Substitutions in a nanobody directed against a VVA1548 family protein

A protein surface that mixes hydrocarbon side chains, charged groups and exposed backbone poses a problem for a binder, which must cover the nonpolar parts without leaving buried polar groups unpaired. The site examined here was such a surface, on a putative CRISPR-associated protein of the VVA1548 family from Pseudomonadota. All structures and binding outcomes described below were computed, and none was measured.

Target sequence: MTTYFVSRHQGAKDWAQQQGIHIDALVDHIDPSQIQAGDIVIGTLPVHLAAEVQAQGGRYLHLTLNLSAEQRGKELSAADMEAAHASLTEYQITPLTNL

Starting nanobody (VHH): EVQLVESGGGLVQPGGSLRLSCAASGRTFSIRYMAWYRQAPGKGRELVAGINSDGSTNYADSVKGRFTISRDNAKNTLYLQMNSLRPEDTAVYYCAATGISIRIRARPLDFLFKYWGQGTLVTVSS

Backbone model:
Amino acid sequence: MTTYFVSRHQGAKDWAQQQGIHIDALVDHIDPSQIQAGDIVIGTLPVHLAAEVQAQGGRYLHLTLNLSAEQRGKELSAADMEAAHASLTEYQITPLTNL
Amino acid sequence: EVQLVESGGGLVQPGGSLRLSCAASGRTFSIRYMAWYRQAPGKGRELVAGINSDGSTNYADSVKGRFTISRDNAKNTLYLQMNSLRPEDTAVYYCAATGISIRIRARPLDFLFKYWGQGTLVTVSS
């Protein structure tokens, strides 16, 4: 089992480590084809990449931030992440290809 | 700098009830999610139930309808009401806490928790 944290923001990576979350790889991007069954991906993936992670047998934990409009698009510190009351939600994402 | 202390474990007959408590102290304002985990002899640790600070809850399928998690934010205390106990509920029960709000189905994600109690033993036996 490999746990990935996917974010381009160093503050988010720092925050994750400060929370005591065990992370094997801190990466800016994920290629879903590298995911093995039982792997965990934490981040803010586009929905189609999150679905692909799950199609490979991985688990996707979506990072949600309660950001103000002024914070959107800005570099966030770990303190900003704490103030945004970050949360993790596990989604099951299934393309509607079996209809 | 959060300390968690469990209490309320003991020996109980099948069909009986117990209420576990977990007192949190220290920087408790940073806690967003608390949970009960359990570990049976020779098995891995598993999530039993969790509760966010907004009151939203989740349960392992094996305990739904029998166990109720609750928290008293004023006392910084987590509870687990365990009803209709079965021998397979025998385990050491651990209180865990994290500063992250969690909305996850029950699977072993204990790596998300920064703070852990020492555990309280529950034995269900005739």

Residues were numbered sequentially along each chain, not by an antibody convention. In the starting model, the binder's CDR3 loop ran along target strand residues S87 to E90 and also reached the regions around target Q19, I40 and R59. All substitutions were in the binder, in CDR3 unless stated otherwise. Each variant was compared with the parent sequence, meaning the best design at that point, and its substitutions were carried forward only where noted.

(1) With L109G and K114D, predicted affinity decreased sharply. In the parent sequence, L109 had rested against target I40 and R59, while K114 had contacted target Q19 and hydrogen-bonded to the Q18 backbone. The variant could not be placed reliably. Loss of the leucine's packing or the lysine's hydrogen bond could have been responsible.

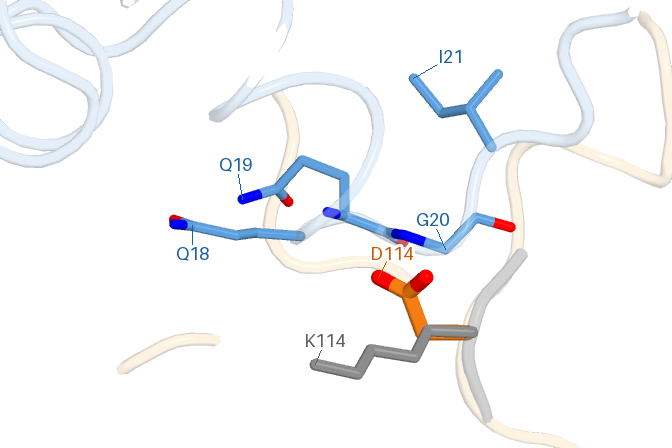
K114D overlaid on the parent pose near target Q18, Q19, G20 and I21, with the old side chain gray, the new one orange and target residues blue. Only one of the repeated predictions is pictured each time, with dashes for its possible hydrogen bonds; the text follows the consensus of the predictions, so the two can differ.

(2) The variant carrying G99Y and I102D was predicted to bind more weakly. G99 had only grazed target Q19, as had I102 target L88, and no dependable pose emerged after substitution. Tyrosine may have crowded the loop, or aspartate may have been poorly suited to a nonpolar neighbor.

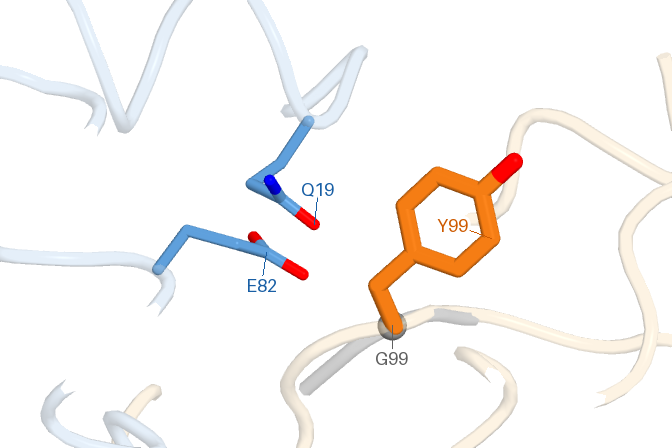
G99Y overlaid on the parent pose, with target Q19 and E82.

(3) L112F came out behind in the prediction. The leucine had packed against target L61 and L88, whereas the variant's binding geometry was uncertain. Because both side chains are hydrophobic, the size or shape of the ring was the likelier difficulty.

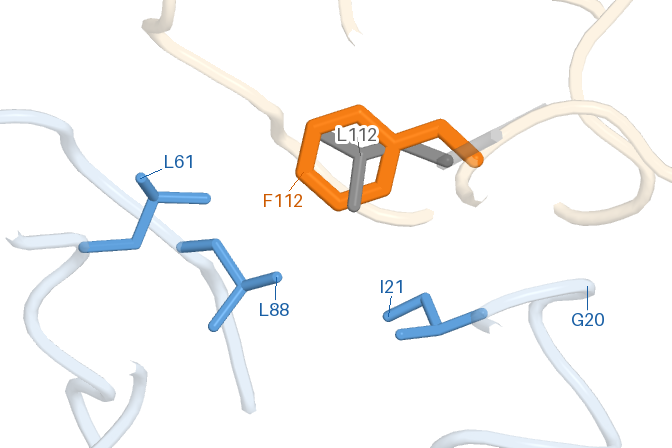
L112F with target G20, I21, L61 and L88.

(4) Predicted affinity decreased with G99H and I104H. G99 had made marginal contact with target Q19, and I104 had lain against target L61 and E90. Neither histidine could be positioned with confidence, leaving added bulk at 99 and added polarity at 104 as possible causes.

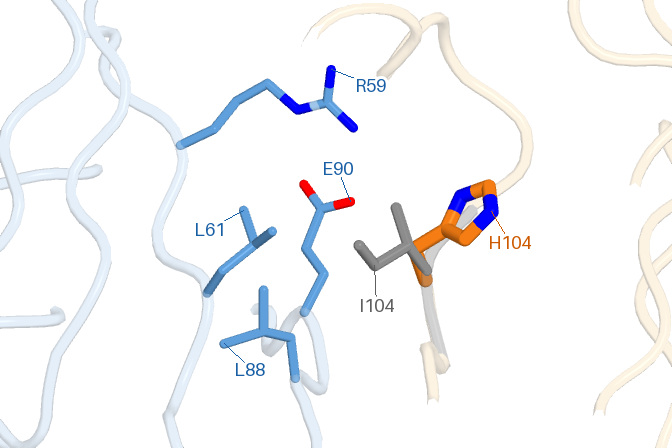
I104H with target R59, L61, L88 and E90.

(5) R32S in CDR1, combined with R103Y, left predicted affinity essentially unchanged. Serine lost the arginine's faint contact with target H85. Y103 retained the packing on target T89 and the backbone hydrogen bonds to L88 and E90, which require no particular side chain. New backbone hydrogen bonds from binder R105 and A106 to target E90 may have offset reduced packing by binder I100 and I104.

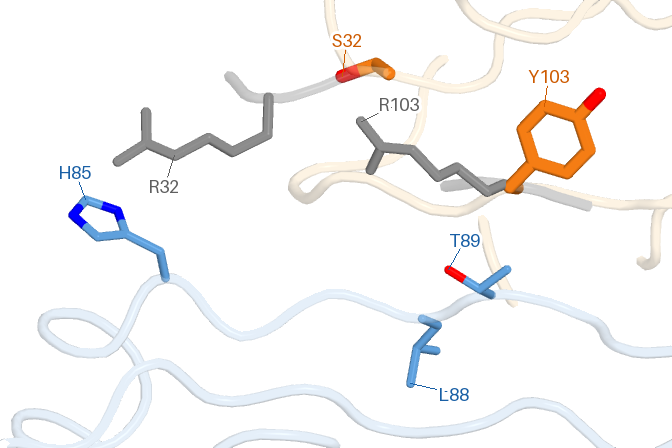
R103Y and R32S with target H85, L88 and T89.

(6) The combination of I102L and R103Y was predicted to bind more tightly and became the parent sequence. L102 packed against target L88, which isoleucine had scarcely reached. Y103 kept the backbone bonds and T89 contact while also covering target S87. Better nonpolar fit on both sides of the paired strands plausibly helped, although neither substitution was tested alone.

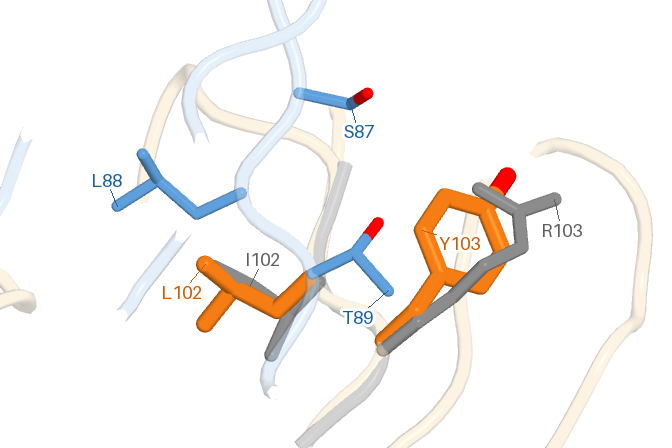
R103Y and I102L with target S87, L88 and T89.

(7) L102V was predicted to bind worse. Packing on target L88 dwindled to a light touch, and a new contact between binder F111 and target H22 did not compensate. Valine, shorter and branched nearer the backbone, apparently lacked the reach of leucine.

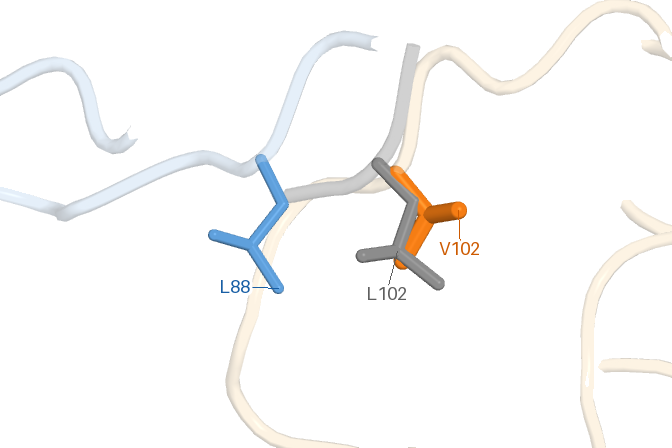
L102V beside target L88.

(8) R107K with K114V came out behind the parent sequence in the prediction. R107 had formed a salt bridge with target E90 and packed on R59 despite their like charges, whereas lysine merely brushed R59. V114 still contacted target G20 but lost the Q19 contact and the hydrogen bond to the Q18 backbone. Either lost polar interaction could have mattered, as could the separation of binder I100 from target I21.

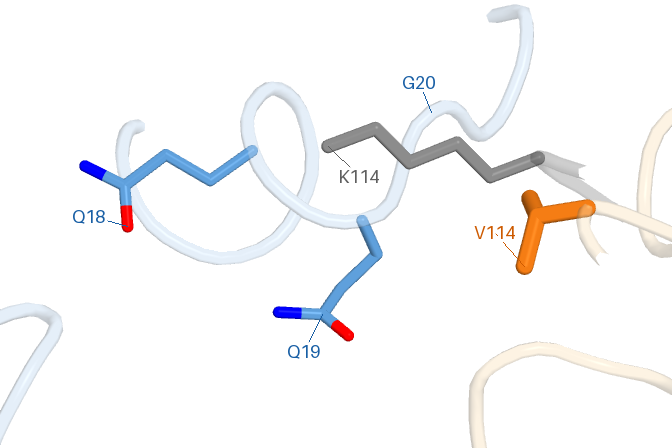
K114V with target Q18, Q19 and G20.

(9) Introducing L102I and Y103T decreased predicted affinity. Isoleucine again made little contact with target L88. Threonine preserved the backbone bonds and the packing on target T89 but no longer covered S87. Both contacts gained in variant 6 were thus removed, suggesting that side-chain packing added to what backbone pairing provided.

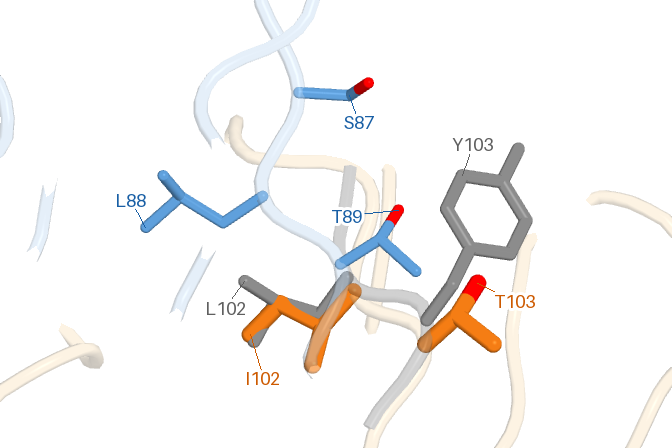
Y103T and L102I with target S87, L88 and T89.

(10) Weaker binding was predicted for R32G with I104L. Glycine removed the hydrogen bond that R32 now made to target H85. L104 only skimmed target R59, L61 and E90, where isoleucine had packed on E90. Binder I100 also lost contact with target I21 and S87, and gains at binder A106, R107 and L109 appeared insufficient to make up the difference.

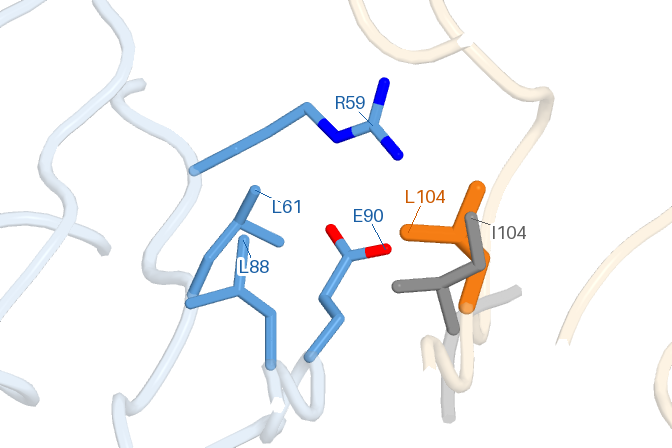
I104L with target R59, L61, L88 and E90.

(11) S101Y lowered predicted affinity. Serine had sat against target S87 with its backbone hydrogen-bonded to L88. Tyrosine instead contacted target H85, and binder I104 lost its packing on target E90. The large ring probably could not be accommodated without disturbing the strand pairing.

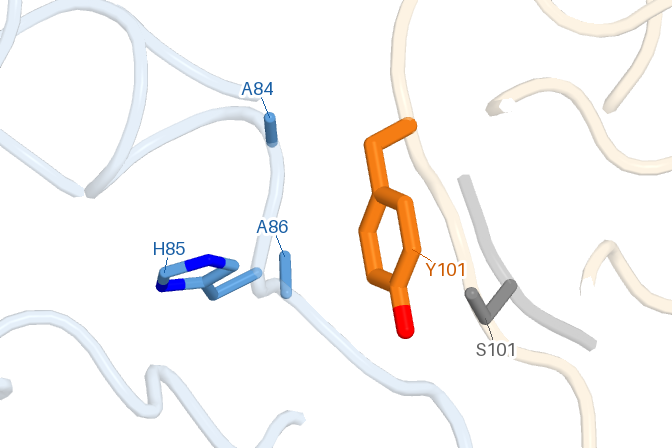
S101Y with target A84, H85 and A86, the parent binder overlaid on the variant's pose.

(12) The I100S and R107Y variant came out far behind in the prediction. I100 had nestled among target W15, Q19, I21, S87 and L88, and R107 had formed the salt bridge with target E90. No reliable complex was obtained. Serine would be expected to fill that largely nonpolar space poorly, but the lost charge pair may also have contributed.

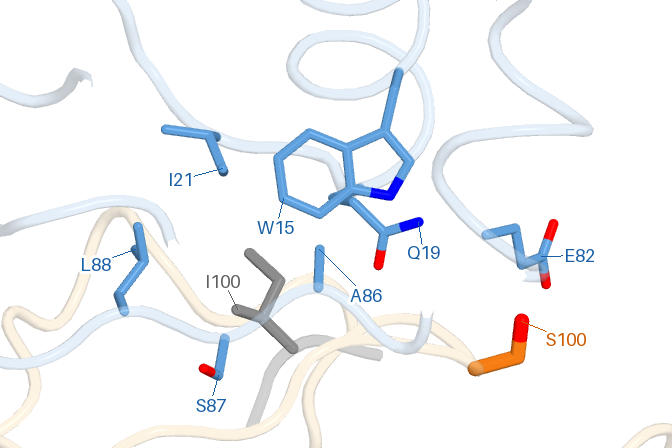
I100S overlaid on the parent pose, with target W15, Q19, I21, E82, A86, S87 and L88.

(13) Together, S101K and L102K gave much weaker predicted binding. The original residues had packed on target S87 and L88, respectively, and the variant had no well-defined pose. Adjacent long, charged side chains were probably difficult to fit and desolvate against this strand.

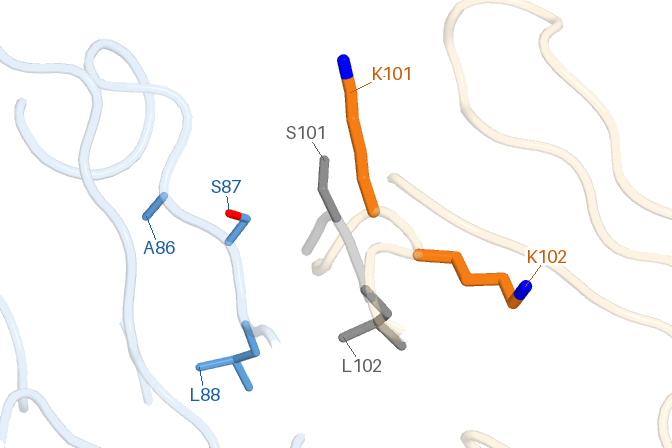
S101K and L102K with target A86, S87 and L88.

(14) I104R caused a large decrease in predicted affinity. Isoleucine had packed on target E90, and although arginine could in principle pair with that glutamate, the variant could not be docked convincingly. The position seemed to suit a compact nonpolar group, and repulsion from target R59 was also possible.

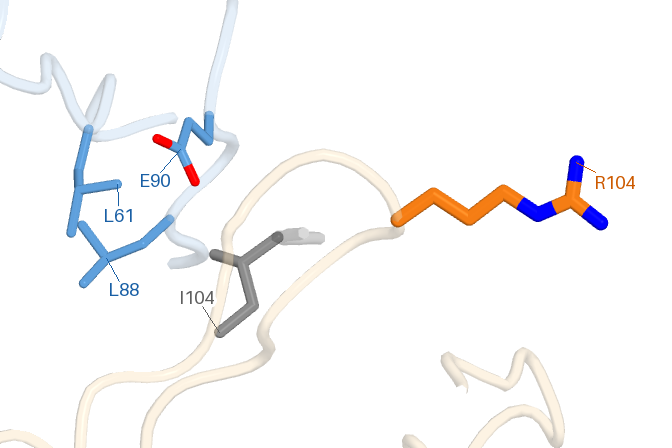
I104R overlaid on the parent pose, with target L61, L88 and E90.

(15) With P108N and K114Y, predicted affinity increased, and both were carried forward. Position 108 remained in slight contact with target R59. Y114 stayed against target G20 and gained a backbone hydrogen bond to it, giving up the lysine's contacts with Q18 and Q19. Binder T98 and G99 formed hydrogen bonds to the target Q19 backbone, while binder F111 and L112 lost some packing. The loop appeared to have resettled favorably, through either substitution or both.

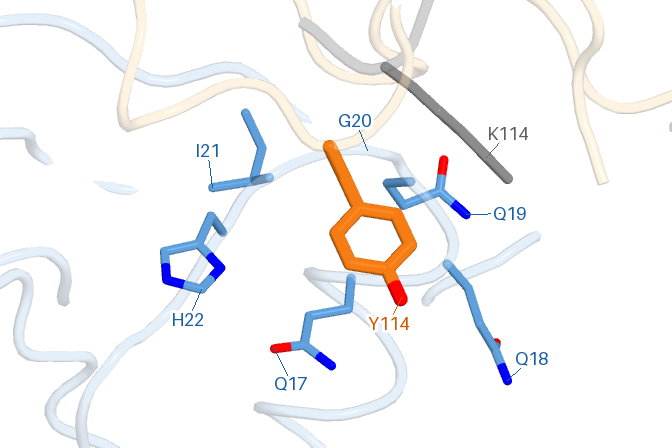
K114Y with target Q17 through H22.

(16) G99R was predicted to bind worse than the new parent sequence. The glycine's backbone bond to target Q19 gave way to glancing contacts with Q18 and Q19, and neighboring binder T98 lost its hold on target Q19 and I21. As may have happened in variants 2 and 4, a large side chain at 99 seemed to prevent close approach of the backbone.

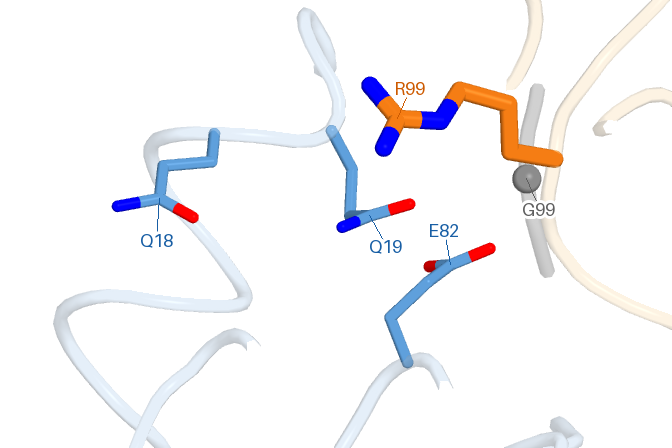
G99R with target Q18, Q19 and E82.

(17) R32S paired with L102I fell far behind in the prediction. Serine lost the arginine's hydrogen bond and packing with target H85. I102 contacted target W15 and L88, but the binder had shifted: its Y103 now paired with target A86 and its R105 with L88, while T98 and G99 released target Q19. This slip in strand register probably outweighed the new contacts.

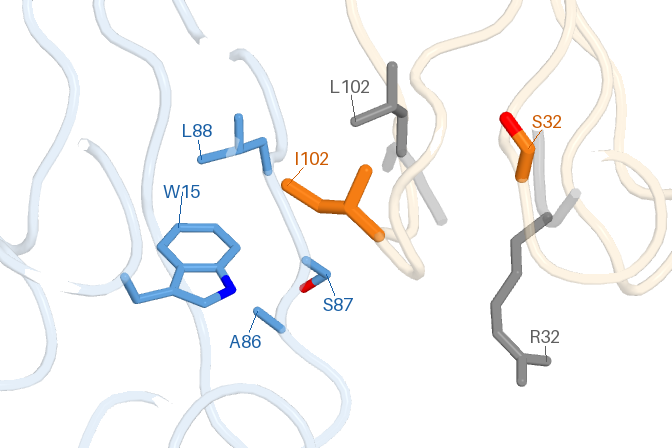
L102I and R32S with target W15, A86, S87 and L88, the parent binder overlaid on the variant's pose.

(18) L109I came out ahead in the prediction and was retained. Leucine had lightly touched target R59, and isoleucine lightly touched both I40 and R59, a difference that explained little. The benefit may have been indirect, since binder F29 gained packing on target Q19 and binder S101 gained a hydrogen bond to target H85.

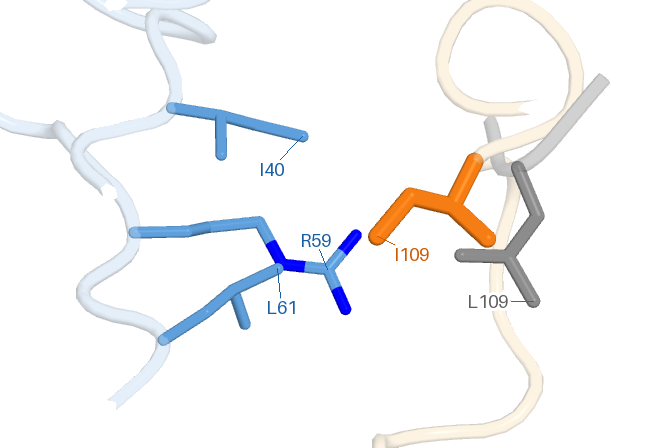
L109I with target I40, R59 and L61.

(19) The variant with R32N and F111I was predicted to bind much more weakly. R32 had engaged target E82 through a salt bridge and a hydrogen bond to its backbone, besides bonding to and packing on H85. Asparagine made no consistent contact. I111 hardly reached target I40, on which phenylalanine had packed, and binder F29 and S101 also lost contacts. Shortening either side chain could have loosened the interface.

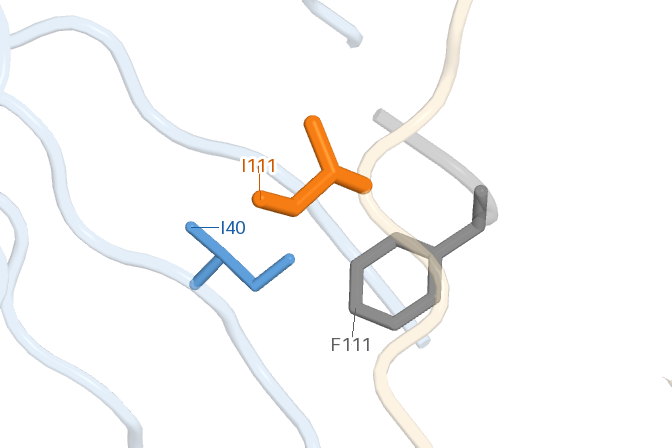
F111I beside target I40, the parent binder overlaid on the variant's pose.

The best design overall was variant 18, which carried I102L, R103Y, P108N, L109I and K114Y. It was predicted to bind far better than the starting nanobody, and its interface was modelled with confidence.

Final sequence: EVQLVESGGGLVQPGGSLRLSCAASGRTFSIRYMAWYRQAPGKGRELVAGINSDGSTNYADSVKGRFTISRDNAKNTLYLQMNSLRPEDTAVYYCAATGISLYIRARNIDFLFYYWGQGTLVTVSS

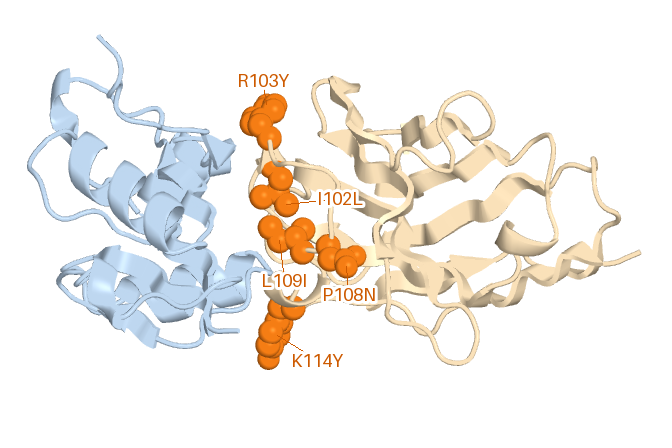
The final complex, with the target pale blue, the binder pale orange and side chains that differ from the start shown as orange spheres.

Taken together, the predictions favored a CDR3 that paired its backbone with target A86, L88 and E90 through binder positions 101 and 103. Along that stretch they favored isoleucine at 100 against target W15, I21 and L88, a small serine at 101, leucine at 102 reaching L88, tyrosine at 103 covering S87 and T89, and isoleucine at 104 against L61 and E90. A second set of hydrogen bonds, to the backbone of target Q19 and G20, came from binder T98, G99 and Y114, the last tested only alongside N108.

Around this core, the predictions favored isoleucine over leucine at 109 and leucine over phenylalanine at 112. The best design also kept R32 against target E82 and H85 and F111 against target I40, although neither position was varied alone. The changes to avoid, by the same predictions, were bulk at 99 or 101, a shorter side chain at 102 and arginine at 104, together with, on the evidence of paired substitutions, a small polar residue at 100 or charge at 101 and 102.